Substitutions in a minibinder against a MerR family copper efflux regulator

The target was a bacterial copper efflux transcriptional regulator of the MerR family. Its binding site was a mostly helical surface on which aromatic and aliphatic side chains lay among charged ones. Nothing was measured in the laboratory: all structures and outcomes here came from computational prediction.

Target sequence: MNISEAAKRCGLGSKTIRYYESIGLVAPAKRSENGYRDYSDGDVEALRFLQRARATGFGIEECRQLLGLYDNQQRHSSHVKSLVLEKVEQVESQIAELEAMRDTLNGLASRCAGDEGPQCAILDELSTAEHEKPVAKKREDES

Starting design, a minibinder of 76 residues: SSEKARAERRLRETIREGNPVFDELEMTERLLAEAERRGASPELIRYYEERIEELEREMDEYMERIRALREFLASQ

Backbone model:
């Protein structure tokens, strides 16, 4: 099938498929006589696997490891489990950071009347809180 | 040969440098789709569209470098 049909079947953009081929994440598609890419059902299956892994939050190099284990007849479930648990730890850390940010914002919101007065508890708190907050994303967090 | 080995290392480095750019491209495309589904402001939608265009241009540069390195290695 052509790249447009493969893209539709696997839920990826055609540019994404070309990138996966270029970085060796999947084997290059065979070329037809006219030079067009020709994808097999097996090619589409691998692309669907990648689409799902990426949607779960795995990065490209993690997907390379997962696909290698998926294709390997001697794959080890303990190795796959280790990769997933590492991802869970990363996600749990991100959740904790977002929860702390949410709690800070809720606290600020509860201290502000939300009127148009000249005093703003939110602005005052942000002005003093920067002395105490060990924020990893300094510029982006100050929006 | 040592030239082949250097080209192979450069290929791996180029892929490693490009992967975060591609990760951001995919994330930004998802954010745009979400924003469109929710009827977000035209300003936010345009911001994502412009960012996608930038990331696509960067990706095209990486893909061309990767292609050139692979062609060289295939000739060895």
């Amino acid at each position: 099938m052509n790249i447009s049909e493969a893209a539709k079947r696997c839920g990826l953009g055609s540019k994404t498929i070309r990138y996966y081929e270029s970085i060796g994440l999947v084997a290059p598609a065979k070329r037809s006589e006219n030079g067009y890419r020709d994808y097999s059902d097996g090619d589409v299956e691998a692309l669907r696997f990648l689409q799902r892994a990426r949607a779960t939050g795995f990065g490209i190099e993690e997907c390379r490891q997962l696909l290698g284990l998926y294709d390997n007849q001697q794959r080890h479930s303990s190795h796959v489990k280790s990769l997933v648990l590492e991802k869970v730890e990363q996600v749990e850390s991100q959740i904790a950071e977002l929860e702390a940010m949410r709690d800070t914002l809720n606290g600020l919101a509860s201290r502000c009347a939300g009127d148009e007065g000249p005093q703003c508890a939110i602005l005052d708190e942000l002005s003093t809180a920067e002395h105490e907050k060990p924020v990893a994303k300094k510029r982006e967090d100050e929006s | 040969s040592s030239e082949k080995a250097r080209a192979e290392r450069r290929l791996r480095e180029t892929i490693r440098e490009g992967n975060p750019v591609f990760d951001e491209l995919e994330m930004t495309e998802r954010l745009l789709a979400e924003a469109e589904r929710r009827g977000a402001s035209p300003e936010l939608i345009r911001y994502y569209e412009e960012r996608i265009e930038e990331l696509e241009r960067e990706m095209d540069e990486y893909m061309e470098r990767i292609r050139a390195l692979r062609e060289f290695l295939a000739s060895q």

Two binder helices met the target. On the first, Ile15, Asn19 and Phe22 covered a patch formed by target Thr16, Tyr19, Tyr20, Ile23 and Ile60, while Asp23 and Glu26 paired with target Arg54. The second ran past target Lys15, Arg18, Tyr19 and Ser22. Each step altered the current lead, initially the starting design, and was compared with it. All substitutions were in the binder.

Step 1 introduced p.Asp60Glu, lengthening a second-helix side chain that formed a salt bridge with target Lys15. The design ranked better and became the current lead. Glu60 had no stable partner on the target, and binder Glu26 lost a hydrogen bond to target Tyr20, so the contacts did not explain the gain.

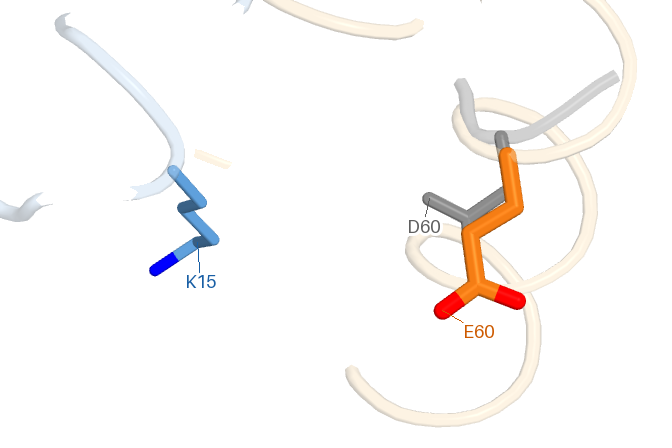
The p.Asp60Glu substitution near target Lys15, with the old side chain in gray, the new one in orange and target residues in blue. In every panel, a dashed line is a polar contact in that particular model; the text follows the consensus of the predictions, so the two can differ.

Step 2 tested p.Asn19Ser/p.Glu56Gln. Asn19 made two hydrogen bonds to target Tyr19, one involving backbone, and rested against target Ile60; Glu56 only grazed target Lys15. The pair was predicted to be harmful and was dropped. Ser19 kept the Ile60 contact and hydrogen-bonded to target Glu61 but lost both bonds to Tyr19, while Gln56 made no lasting contact. The lost bonds were a plausible cause, although the two substitutions were not separated.

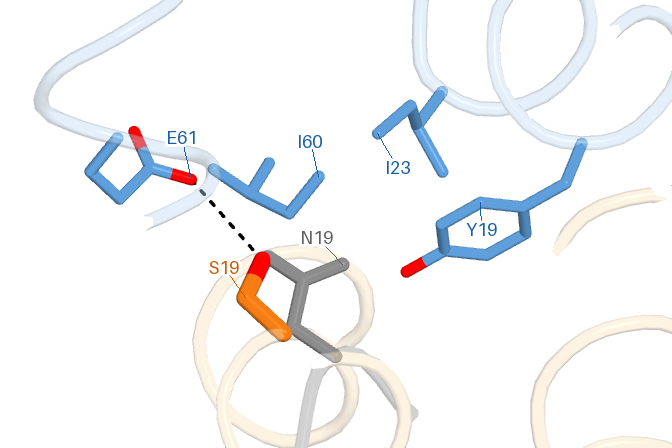
The p.Asn19Ser substitution with target Tyr19, Ile23, Ile60 and Glu61.

In step 3, p.Glu29Asp/p.Met59Ile changed a first-helix residue with no persistent target contact and a methionine lying against target Tyr19. The combination was expected to help, and both substitutions entered the current lead. Asp29 remained uninvolved, and Ile59 still met Tyr19. Elsewhere, binder Gly18 gained a backbone hydrogen bond to Tyr19, Glu60 paired with target Arg18, and Met63 took over the packing against target Ser22 from Ile66. The stiffer, branched isoleucine may have seated the helices better, but its contribution was not isolated.

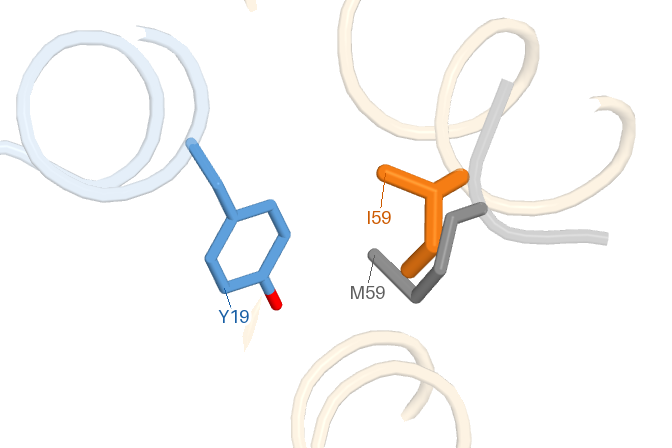
The p.Met59Ile substitution beside target Tyr19.

Step 4 applied p.Phe22Asp/p.Ile66Val. Phe22 nestled against target Thr16, Tyr19 and Tyr20, whereas Ile66 merely brushed target Ser22 and Ile23. This design ranked far worse and was discarded. No reliable binding arrangement was predicted. Burying a carboxylate against aromatic rings means stripping away its water, which made Asp22 the likelier cause, though Val66 could have contributed.

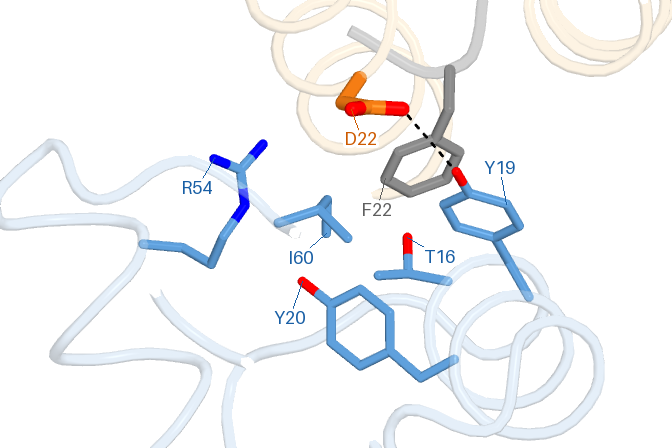
The p.Phe22Asp substitution with target Thr16, Tyr19, Tyr20, Arg54 and Ile60.

Step 5, p.Glu26Trp/p.Ile59Leu, replaced a salt-bridge partner of target Arg54 and the isoleucine contacting target Tyr19. It was expected to hurt badly, and the current lead stood. Trp26 lay against Arg54 without offering a countercharge, and Leu59 still touched Tyr19. Binder Phe22 reached target Ile60, but the Gly18 and Glu60 interactions gained in step 3 disappeared. Either the missing charge or the altered branching at position 59 could have been responsible.

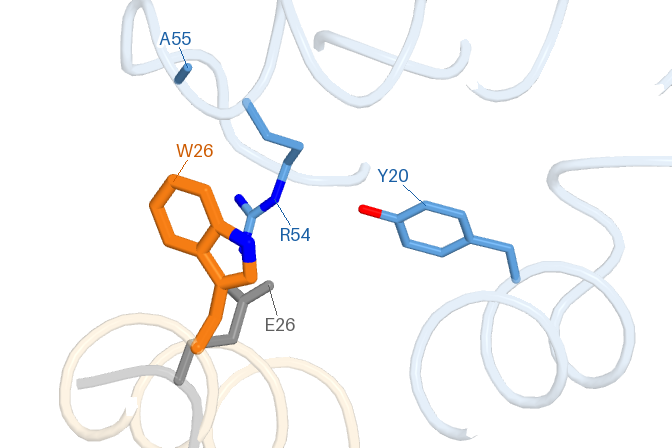
The p.Glu26Trp substitution with target Tyr20, Arg54 and Ala55.

In step 6, p.Arg70Asn shortened a second-helix side chain that hydrogen-bonded to the backbone of target Ser22. The change was predicted to be harmless, ranking about level with the current lead, and was not adopted. Asn70 only skimmed Ser22. The bond therefore seemed to add little, as is common at an interface edge where water competes.

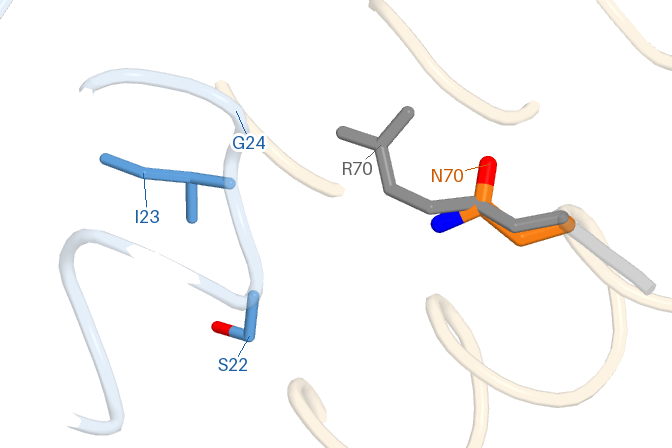
The p.Arg70Asn substitution near target Ser22, Ile23 and Gly24.

Step 7 combined p.Arg10Glu/p.Met63Phe. Arg10 had no regular contact with the target, while Met63 lay across target Arg18, Tyr19 and Ser22. The result ranked far worse and was set aside. The binder could not be placed with confidence. A rigid ring may not have fitted where flexible methionine did, although the charge reversal at position 10 could also have disturbed the binder.

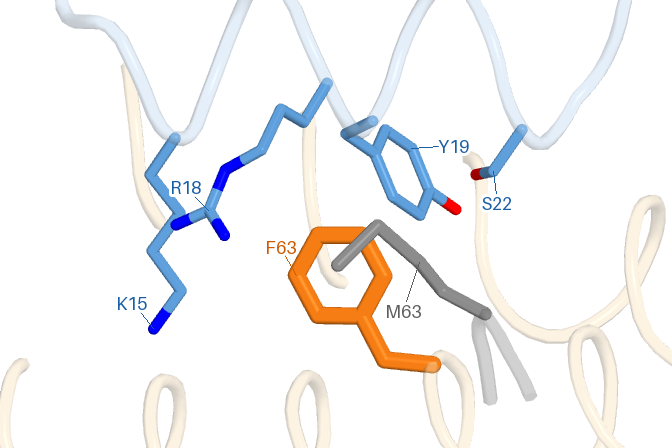
The p.Met63Phe substitution with target Lys15, Arg18, Tyr19 and Ser22.

Step 8 made the single substitution p.Glu26Ser, at the glutamate paired with target Arg54. It was predicted to be harmful and was not kept. Ser26 still hydrogen-bonded to Arg54, and binder Phe22 and Ile66 gained packing against target Ile60 and Ser22, respectively. These contacts did not compensate, suggesting that the charge or reach of glutamate mattered.

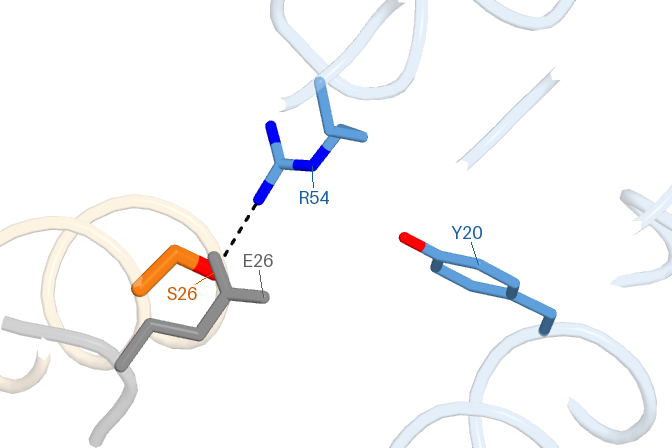
The p.Glu26Ser substitution beside target Tyr20 and Arg54.

Step 9, p.Glu26Tyr/p.Met63Phe, placed aromatic rings at the partner of target Arg54 and at the methionine spanning target Arg18, Tyr19 and Ser22. The design ranked far below the current lead and was rejected. Its position on the target was uncertain. Both designs carrying Phe63 had now behaved this way, which pointed to a poor fit without proving it, since the Glu26 charge was also gone here.

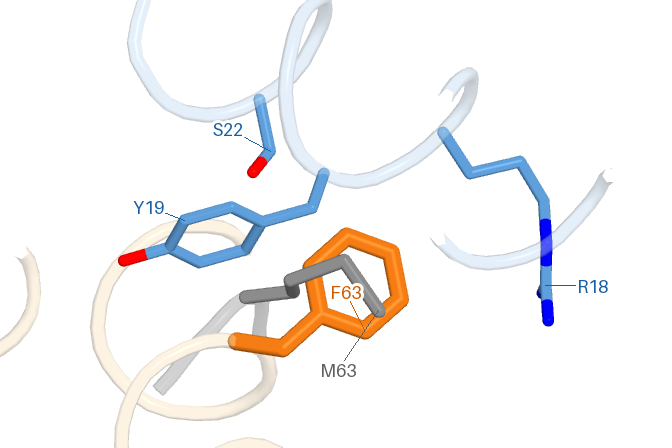
The p.Met63Phe substitution with target Arg18, Tyr19 and Ser22.

In step 10, p.Glu26Gln/p.Glu56Lys altered two acids, which in the current lead formed salt bridges with target Arg54 and Lys15, respectively. The pair was predicted to be very harmful and went no further. Gln26 retained only a hydrogen bond to Arg54, and Lys56 brought a positive charge up against Lys15. Losing two ion pairs while adding a repulsion probably accounted for the decline.

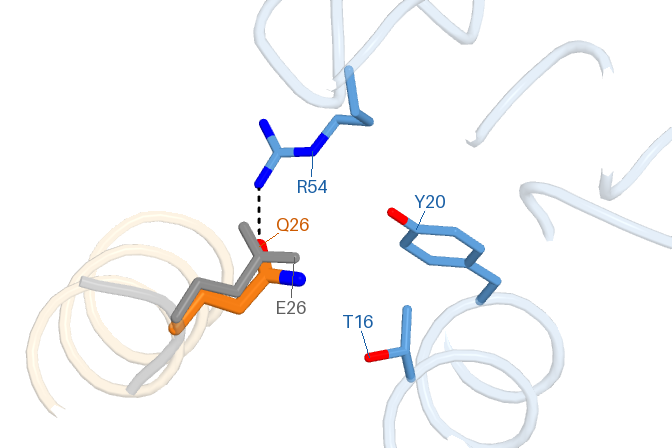
The p.Glu26Gln substitution with target Thr16, Tyr20 and Arg54.

Step 11 introduced p.Glu56Leu/p.Ile59Pro into the second helix, where Glu56 paired with target Lys15 and Ile59 leaned on target Tyr19. It ranked far worse, leaving the current lead unchanged. The binder docked differently, with both new residues against Tyr19. Proline lacks the backbone amide hydrogen that a helix needs and may have distorted this one, on top of the lost salt bridge.

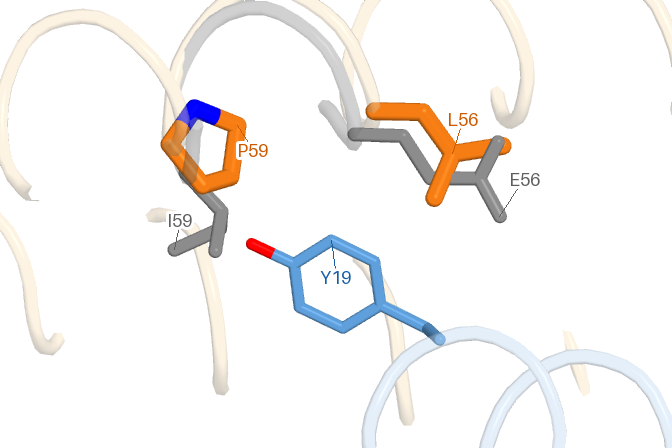
The p.Glu56Leu/p.Ile59Pro substitutions near target Tyr19, with the old binder laid onto the new pose.

Step 12 tested p.Asn19Met, replacing the asparagine that bonded twice to target Tyr19 and touched target Ile60. This was expected to hurt and was not carried forward. Met19 preserved only the Ile60 contact, although binder Glu60 gained a salt bridge with target Lys15 and Ile66 met target Ser22. Serine and methionine had both forfeited the Tyr19 bonds, implying that the site favored the size and polar amide of asparagine.

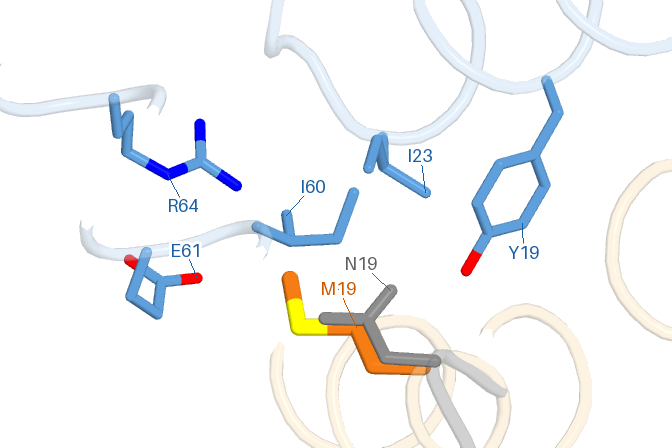
The p.Asn19Met substitution with target Tyr19, Ile23, Ile60, Glu61 and Arg64.

In step 13, p.Ile15Arg/p.Glu56Lys put positive charges in place of an isoleucine packed against target Ile23 and the glutamate paired with target Lys15. The variant ranked much worse and was abandoned. It adopted a different pose, with Arg15 forming a salt bridge to target Glu61 and Lys56 lying on target Tyr19. The new ion pair apparently could not offset the loss of a hydrophobic contact and the original salt bridge.

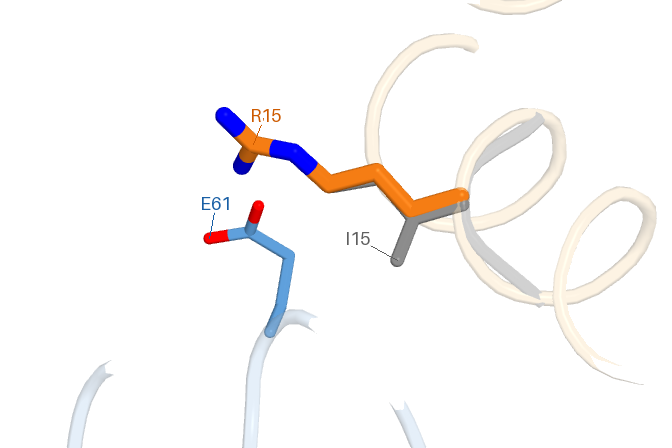
The p.Ile15Arg substitution near target Glu61, with the old binder laid onto the new pose.

Step 14, p.Glu26Ala/p.Arg70Glu, changed the side chains that engaged target Arg54 and the backbone of target Ser22. A large harmful effect was predicted, and neither substitution was retained. No dependable pose emerged. Steps 6 and 8 made the loss of Glu26 a natural suspect, but an acid near a backbone carbonyl may also have been less acceptable than asparagine at position 70.

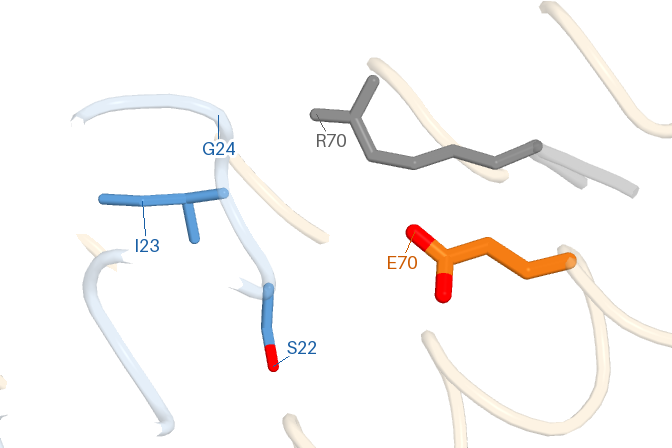
The p.Arg70Glu substitution near target Ser22, Ile23 and Gly24.

Step 15 applied p.Glu60Gln to the residue then forming a salt bridge with target Arg18. The design ranked far worse, so Glu60 stayed. The pose shifted, and Gln60 found no consistent partner. Because glutamine is nearly the same size as glutamate, the result suggested a need for negative charge near target Lys15 and Arg18.

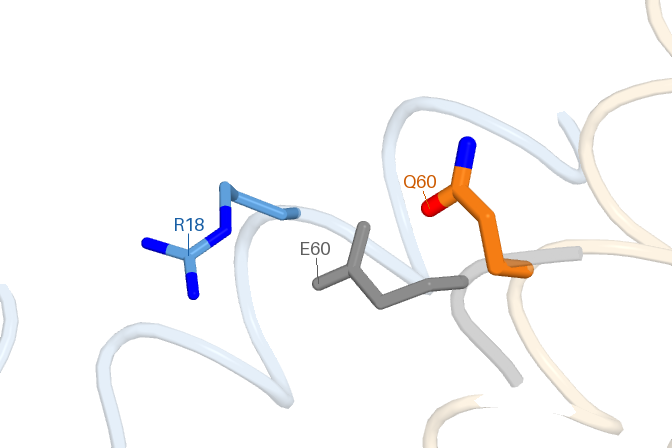
The p.Glu60Gln substitution near target Arg18.

Step 16 examined p.Glu56Val/p.Met63Gln, replacing the partner of target Lys15 and the methionine covering target Arg18, Tyr19 and Ser22. The pair was expected to hurt substantially and was dropped. In a shifted pose, Val56 had no stable contact, and Gln63 only grazed target Tyr19, Ile23, Glu61 and Arg64. The first helix picked up contacts with target Ile23, Ile60 and Glu61, but Ile15 left Ile23, and Gly18 and Asn19 lost their backbone bonds to Tyr19. Removing both a charge and a nonpolar contact probably loosened the second helix.

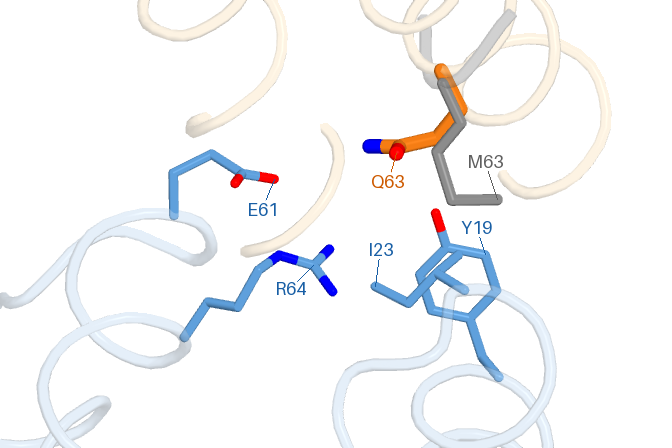
The p.Met63Gln substitution with target Tyr19, Ile23, Glu61 and Arg64, with the old binder laid onto the new pose.

Step 17 introduced p.Phe22Ala/p.Glu60Asp. Phe22 sat against target Thr16, Tyr19 and Tyr20, and Glu60 paired with target Arg18. The combination was predicted to be helpful and became the current lead. The pose shifted, with Ala22 touching only Tyr19 and Asp60 forming a salt bridge with target Lys15. Binder Ile15 gained a backbone hydrogen bond to Tyr19, Leu25 met Lys15, and Glu26 met Thr16, while the Gly18 bond and the Glu56 salt bridge were lost. Removing the ring may have let the first helix settle closer, though neither substitution was tested alone in this background.

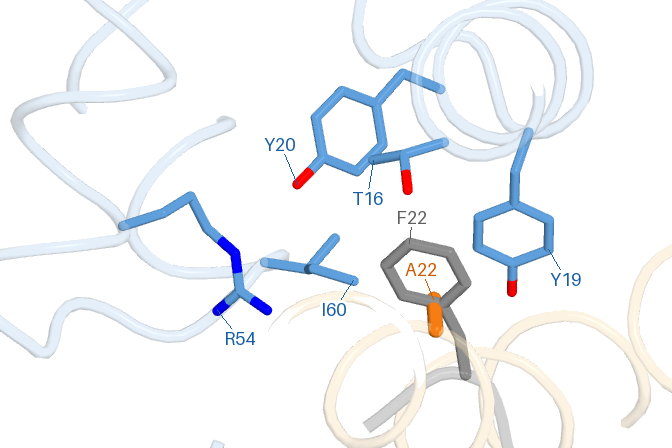
The p.Phe22Ala substitution with target Thr16, Tyr19, Tyr20, Arg54 and Ile60.

The design from step 17 was the best overall. It ranked far better than the starting design and had a confidently predicted interface. With position 60 back at aspartate, its net changes were p.Phe22Ala/p.Glu29Asp/p.Met59Ile.

Final design: SSEKARAERRLRETIREGNPVADELEMTDRLLAEAERRGASPELIRYYEERIEELEREIDEYMERIRALREFLASQ

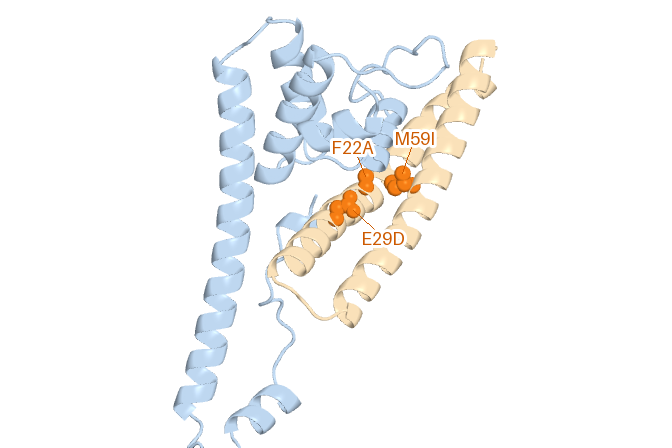
The final complex, with the target in pale blue, the binder in pale orange and side chains differing from the start as orange spheres.

The predictions favored a binder that enclosed target Tyr19 with hydrogen bonds from Asn19 and nonpolar contacts from Ala22, Ile59 and Met63, with Ile15 against target Ile23. Acids suited the flanking positive charges: Asp23 and Glu26 faced target Arg54, and Glu56 and Asp60 faced target Lys15. Single substitutions gave the clearest support for asparagine at binder position 19, glutamate at 26 and an acid at 60. Position 22 did not require an aromatic ring, and position 70 tolerated asparagine. The predictions argued against neutralizing the acids at 26 or 60. On the weaker evidence of paired substitutions, they also disfavored arginine at 15, aspartate at 22, lysine at 56, proline at 59, and phenylalanine or glutamine at 63.